# Side-chain requirements for a minibinder against a bacterial VOC domain-containing protein

An exposed strand edge beside a helix poses a double chemical problem. The strand's backbone needs precisely placed hydrogen-bond partners, while the small apolar side chains of the helix offer only a low surface to cover. The target, a bacterial VOC domain-containing protein, presents such a site to a 67-residue minibinder. All structures and effects on binding described here are computational predictions, not measurements.

Target sequence: MEASLSFVHHLGVFASDFEASERFYTAALEPLGISAGYRADGVAEYWHPKRDTPSLSLERAEKVTAATRGMHIAFTAGSRDAVDAFHVAAVAAGGTSRHAPRSWSEYRAYCSFVSDPDGNNIEAVHKEIP

Starting binder sequence: MPDNRTPRFIIPDNPQAKAEAEEMGAEVLEYWRERGHDYELVEHRFEPDPDDPDYVIALYQLRRRRH

This is the structural model for those sequences.
């Protein structure tokens, strides 16, 4: 069985309010099949529990100015329903909706965008290849 | 669970987008109800988007309902 190779091994995000960001990412990533596999004070790490995928590390920034800002990350969604569920969960858990789920024909994808608590642009994307 | 929550939506400043934002706010209420938390809408307001004058931020202020 051949393992999938990703050119991204993991990502690190530093949060100004760790508890707020932890609530956001835990809720937003759940519909995408991504859950917290490790938790400690000021640290949480997320990955797909049944796949060898990149992980997302969420850490408390040492100071507000060291928090991650201006970042855009798109997470793969397995269906349109997962993108819809991502959007409502992310907003419910403290995110700000940037774009409700819709098709972007130029990318042949169904996408939604939500700002995390620090204003980073978090996307769920479902590629629709005819 | 927090007693108060404020879902936020950046939307175009027009009546159709505002109506769609109301539907999305209702979805947030349902999201929490499915998880055992009954919120009620206290206030729905719009604030200018500081980054784009053609947009507003819809704020859907929710408070945990007492039974």
């Amino acid at each position: 069985m051949e393992a999938s190779l990703s050119f991204v091994h993991h990502l690190g995000v530093f949060a100004s309010d760790f508890e707020a960001s932890e609530r956001f990412y835990t809720a937003a990533l759940e519909p995408l099949g991504i859950s917290a596999g490790y938790r400690a004070d000021g640290v949480a790490e997320y990955w797909h529990p049944k796949r060898d995928t990149p992980s997302l590390s969420l850490e408390r920034a040492e100071k507000v100015t060291a928090a991650t800002r201006g970042m855009h990350i798109a997470f793969t969604a397995g269906s349109r329903d997962a993108v819809d569920a991502f959007h409502v969960a992310a907003v419910a858990a403290g995110g700000t909706s940037r774009h409700a789920p819709r098709s972007w024909s130029e990318y042949r994808a169904y996408c939604s965008f939500v700002s995390d608590p620090d204003g980073n642009n978090i996307e769920a994307v479902h590629k629709e290849i005819p | 669970m927090p007693d108060n929550r404020t879902p936020r939506f950046i939307i175009p400043d027009n009546p159709q987008a505002k109506a769609e934002a109301e539907e999305m706010g209702a979805e947030v209420l349902e999201y929490w109800r499915e998880r055992g938390h009954d919120y009620e809408l206290v206030e729905h307001r719009f604030e200018p988007d500081p980054d784009d004058p053609d947009y507003v931020i819809a704020l859907y202020q929710l408070r945990r309902r007492r039974h």

In the starting model, the binder's first strand runs along target Thr96 and Ser97, and its first helix lies against target His87, Ala89, Ala92 and Ala100. Each step makes replacements in the running best, initially this starting design, and is compared with it. Replacements are always in the binder, and target residues are identified as such.

## The paired strand and the adjoining helix

Step 1 makes the replacement Arg8Ala in the first strand, and predicted affinity decreases sharply. Arg8 rests against target Thr96 and forms a backbone hydrogen bond with target Ser97, whereas the alanine variant has no reliable bound arrangement. Alanine retains the backbone groups needed for pairing, so the loss suggests that the long side chain itself helps hold the strand in place.

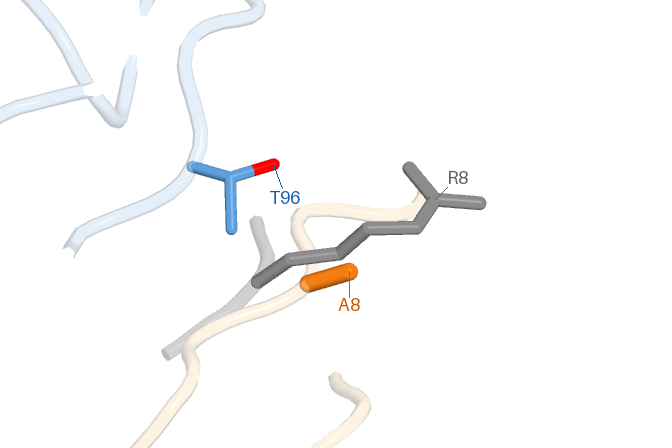
Arg8Ala is overlaid on the earlier pose beside target Thr96, with the old side chain gray, the new one orange and the target blue. In every panel, a dashed line is a polar contact in that particular model; the text goes by what most predictions agree on, which may be fewer bonds.

Step 2 combines Phe9Gly in the strand with Tyr31Glu in the helix and is predicted to weaken binding greatly. Phe9 covers target His87, Val91 and Ser97, while Tyr31 lies over target Ala89 and Ala92. Without these rings, the binder cannot be placed with confidence. Lost apolar surface, a more flexible strand and a charge beside the alanines may all contribute.

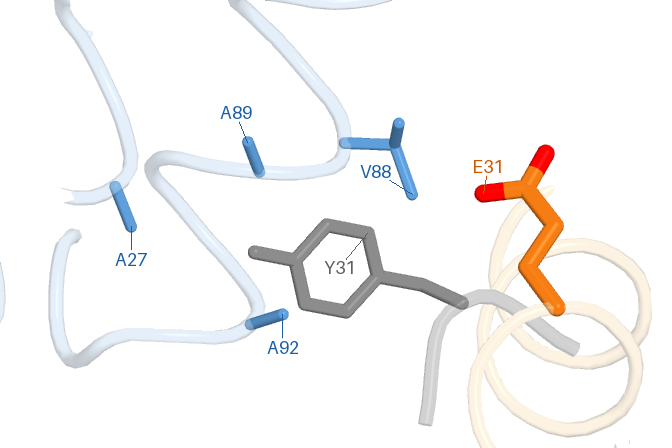
Tyr31Glu is overlaid on the earlier pose with target Ala27, Val88, Ala89 and Ala92.

In step 3, Ile10Ala and Tyr31Val together make the modelled interaction much weaker. Ile10, in the strand, contacts target Thr96 and pairs with the backbone of target Ser97, but the variant finds no dependable position. Both new residues are apolar and smaller, which points to insufficient reach, although their effects cannot be separated.

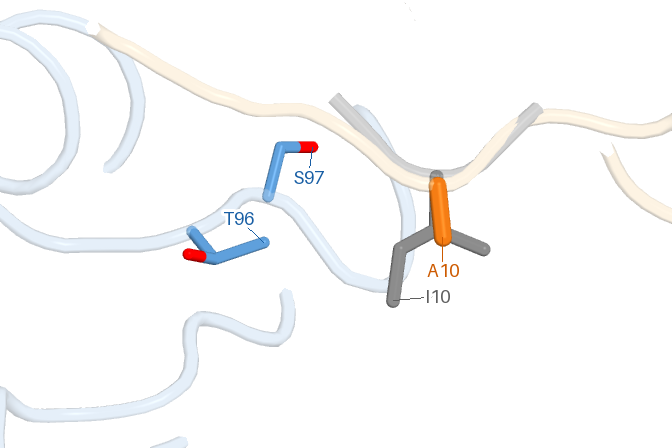
Ile10Ala is superimposed on the earlier pose beside target Thr96 and Ser97.

## In and around the first strand

Step 4 introduces Pro7Leu early in the strand, and predicted affinity increases. Proline only grazes target Val91, whereas leucine settles against it. Elsewhere, binder Glu27 gains contact with target Val88, and Phe9 loses contact with target His87. Leucine probably buries the valine better, and removing proline's ring may also relax the strand. This variant becomes the running best.

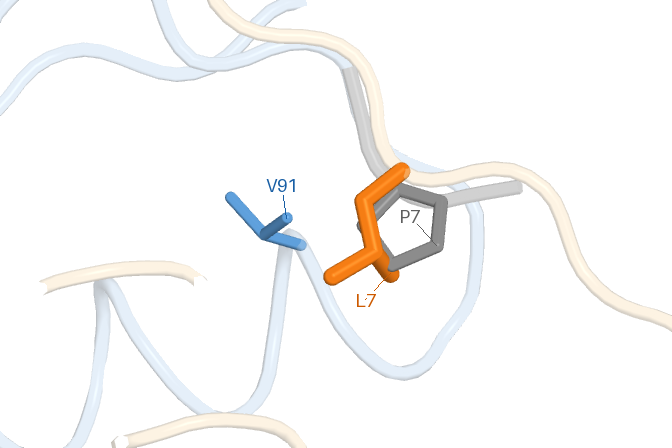
Pro7Leu is shown beside target Val91.

Pro12Glu, at the other end of the strand, leaves predicted affinity essentially unchanged in step 5. Neither residue makes a persistent contact with the target, which may explain why the added charge is tolerated. The replacement is not carried forward.

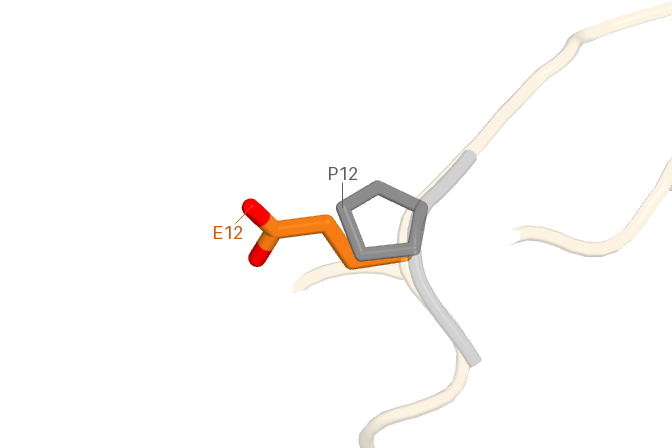
Pro12Glu is shown with no target residue close enough to draw.

Step 6 pairs Arg8Lys with Tyr31Phe and is expected to reduce affinity. Lys8 preserves the contact with target Thr96 and the backbone bond to target Ser97. Phe31 covers target Val88, Ala89 and Ala92, as tyrosine does in the running best. The contacts therefore do not explain the decrease, which could involve the missing guanidinium group, the missing hydroxyl or both.

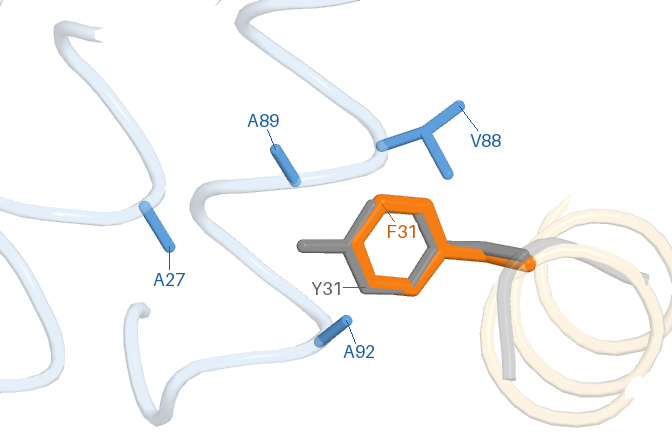
Tyr31Phe is shown with target Ala27, Val88, Ala89 and Ala92.

With Leu7Gly in step 7, the modelled interaction gets far weaker. The side chain that covers target Val91 is gone, and no convincing complex forms in the model. Leucine, proline and glycine thus fall in order of the apolar surface they can offer the valine, though glycine's flexibility may add to the penalty.

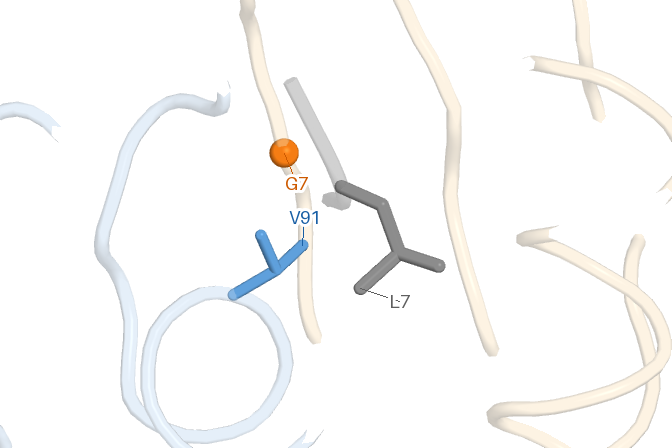
Leu7Gly is overlaid on the earlier pose next to target Val91.

Step 8 brings Arg8Phe together with Tyr31Glu and is expected to hurt binding severely. The original residues meet target Thr96 and Ser97 on the strand and target Val88, Ala89 and Ala92 on the helix, while the variant's placement is uncertain. A carboxylate would be costly to bury on that apolar helix, but the phenylalanine could be equally responsible.

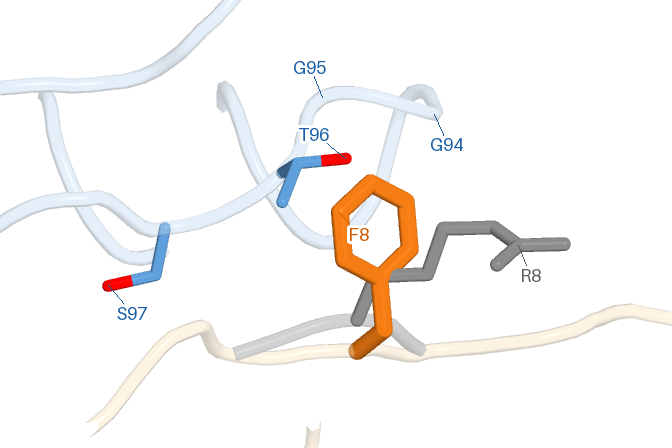
Arg8Phe is superimposed on the earlier pose with target Gly94, Gly95, Thr96 and Ser97.

## The centre of the strand pairing

In step 9, Phe9Thr alone causes a large decrease in predicted affinity. Phe9 spans target Val91 and Ser97, linking the helix and strand of the site, and the threonine variant lacks a well-defined binding mode. Threonine generally suits strands, so the likelier cause is loss of the broad apolar ring.

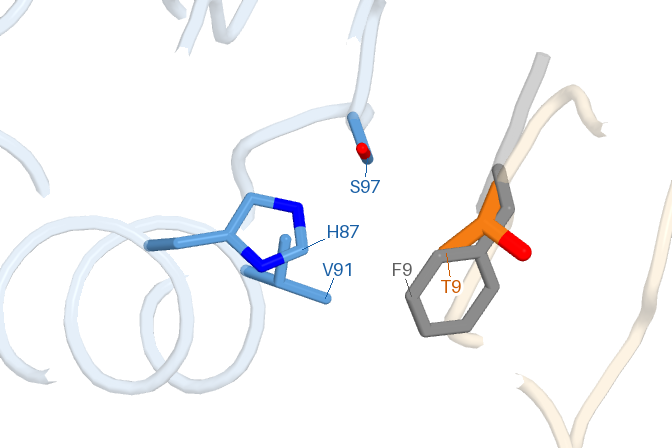
Phe9Thr is shown among target His87, Val91 and Ser97.

Step 10 makes Phe9Asn, which is predicted to weaken binding substantially. Asn9 touches target Ser97 and hydrogen-bonds to it, but gives up target Val91. Binder Met24 gains that valine and loses target Ala100, while Trp32 gains a hydrogen bond to the backbone of target Ala92. These new interactions apparently cannot compensate for the buried ring, consistent with the threonine result.

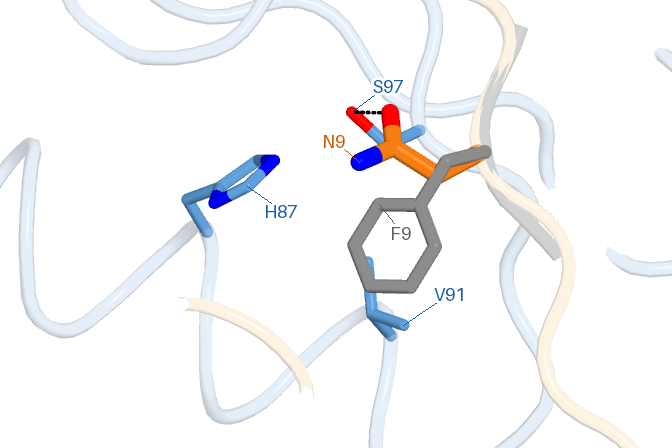
Phe9Asn is shown with target His87, Val91 and Ser97.

Arg8Leu, in step 11, is expected to reduce affinity greatly. The contacts of Arg8 with target Thr96 and Ser97 give way to a complex that cannot be modelled reliably. Taken with the alanine variant, this suggests that an apolar side chain is not enough here. A long, flexible chain with a charged tip may suit this position better, which also fits the milder loss in the lysine-containing variant.

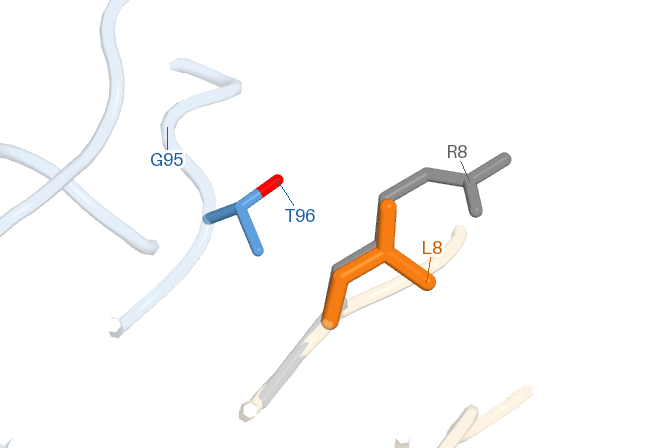
Arg8Leu is shown beside target Gly95 and Thr96.

Step 12 combines Ile10Leu in the strand with Glu27Asn in the helix, and the modelled interaction gets weaker. Leu10 keeps the backbone bond to target Ser97 but loses isoleucine's packing against target Thr96 and Arg98. The shorter Asn27 scarcely reaches target Val88, on which glutamate rests. Either loss could account for the result, and isoleucine's β-branched shape may fit the strand better than its isomer does. The running best still carries only Pro7Leu.

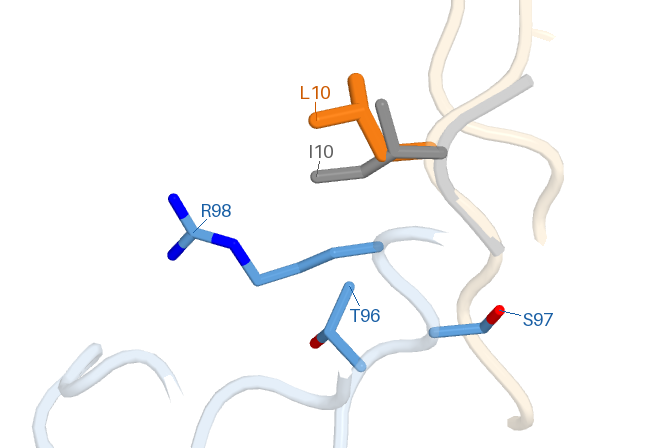
Ile10Leu is shown with target Thr96, Ser97 and Arg98.

## The helical face and its rim

Step 13 introduces Arg5Leu in the strand and Glu22Asp in the helix, a pair predicted to strengthen binding. Arg5 donates a hydrogen bond to the backbone of target Ala92, whereas Leu5 only brushes that residue. Position 22 has no lasting target contact in either form. The contacts do not account for the gain, but the hydrogen bond appears dispensable. Both replacements join the running best.

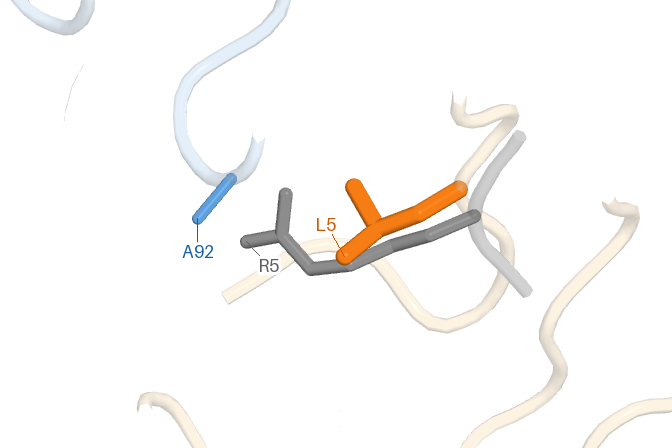
Arg5Leu is shown next to target Ala92.

In step 14, Trp32Leu in the helix and His37Asn in a loop are together expected to enhance affinity. Trp32 both rests on target Ala92 and bonds to its backbone in the running best, and Leu32 retains only the packing. Position 37 makes no consistent target contact before or after. Binder Val28 gains target Val88, while Met24 eases away from target His87 and Ala100. A smaller residue at position 32 may let the helices settle differently, although the loop replacement could also contribute. Both are carried forward.

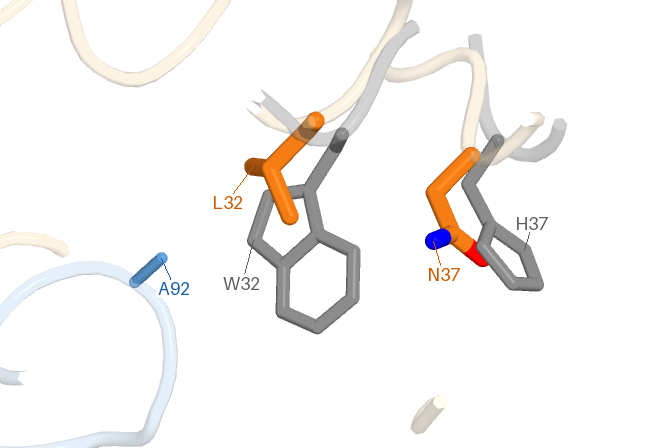
Trp32Leu and His37Asn are shown with target Ala92.

Step 15 makes Ile11Val in the strand and Met24Leu in the helix, and the modelled interaction stays about as strong. Neither residue at position 11 steadily engages the target. Leu24 packs against target His87 and Ala100, which methionine only skims, so closer contact at this edge seems to add little. Neither replacement is kept.

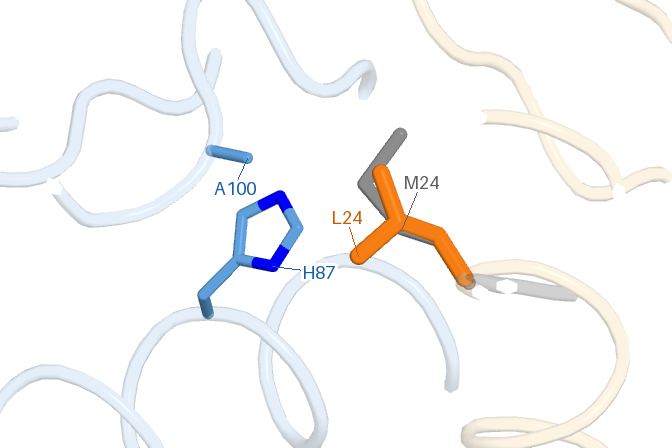
Met24Leu is shown beside target His87 and Ala100.

Glu27Arg in the helix and Asp54Gly in a loop are together expected neither to help nor to hurt in step 16. Arg27 makes only glancing contact with target Val88, where glutamate packs, and position 54 has no stable target partner in either form. Binder Met24 regains target His87. The tolerated charge reversal suggests that a negative charge at position 27 is not essential. The running best is unchanged.

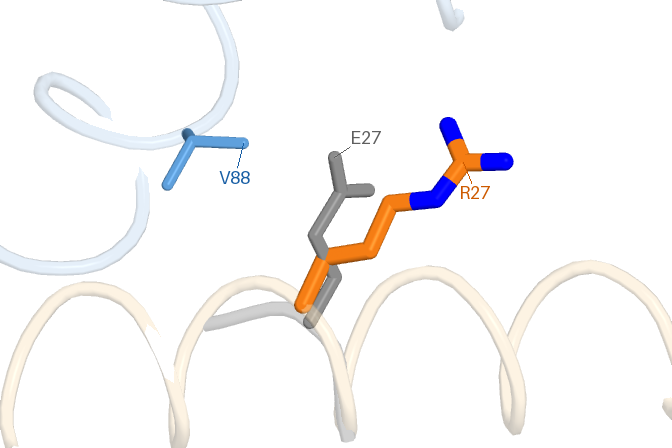
Glu27Arg is shown next to target Val88.

## The interface as a whole

The best design overall is that of step 14, which carries Arg5Leu, Pro7Leu, Glu22Asp, Trp32Leu and His37Asn. Its interface is modelled with confidence, and its predicted binding is far stronger than that of the starting design.

Final binder sequence: MPDNLTLRFIIPDNPQAKAEADEMGAEVLEYLRERGNDYELVEHRFEPDPDDPDYVIALYQLRRRRH

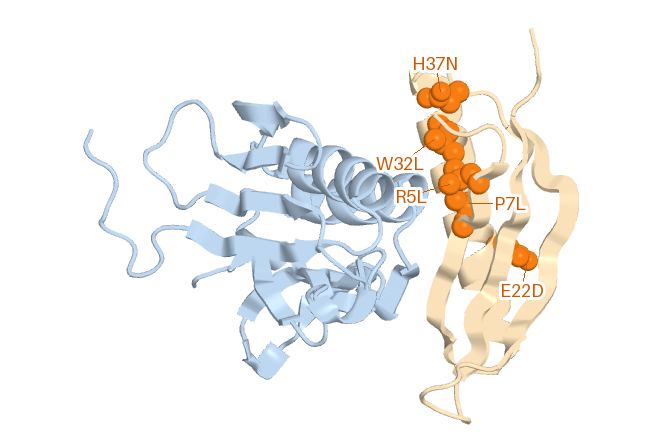
The whole final complex is shown with the target pale blue, the binder pale orange and side chains that differ from the start as orange spheres.

The predictions favor a binder strand that pairs with target Ser97 through the backbone of positions 8 and 10 and supports that pairing with specific side chains. Single replacements give the clearest evidence: leucine at position 7 against target Val91, arginine at position 8 along target Thr96, and phenylalanine at position 9 across target His87, Val91 and Ser97. Combined replacements also support, less directly, isoleucine at position 10 against target Thr96 and Arg98, and tyrosine at position 31 over target Val88, Ala89 and Ala92. Binder Val28 and Leu32 complete the apolar cover of the target helix, with Glu27 on target Val88 and Pro2 on target Arg23 at the margins.

The predictions disfavor glycine at position 7, apolar substitutes at position 8, small polar residues at position 9 and, tentatively, small or acidic residues at position 31. Side-chain hydrogen bonds to target Ala92 appear expendable, whereas close packing around the paired strand is the feature to preserve.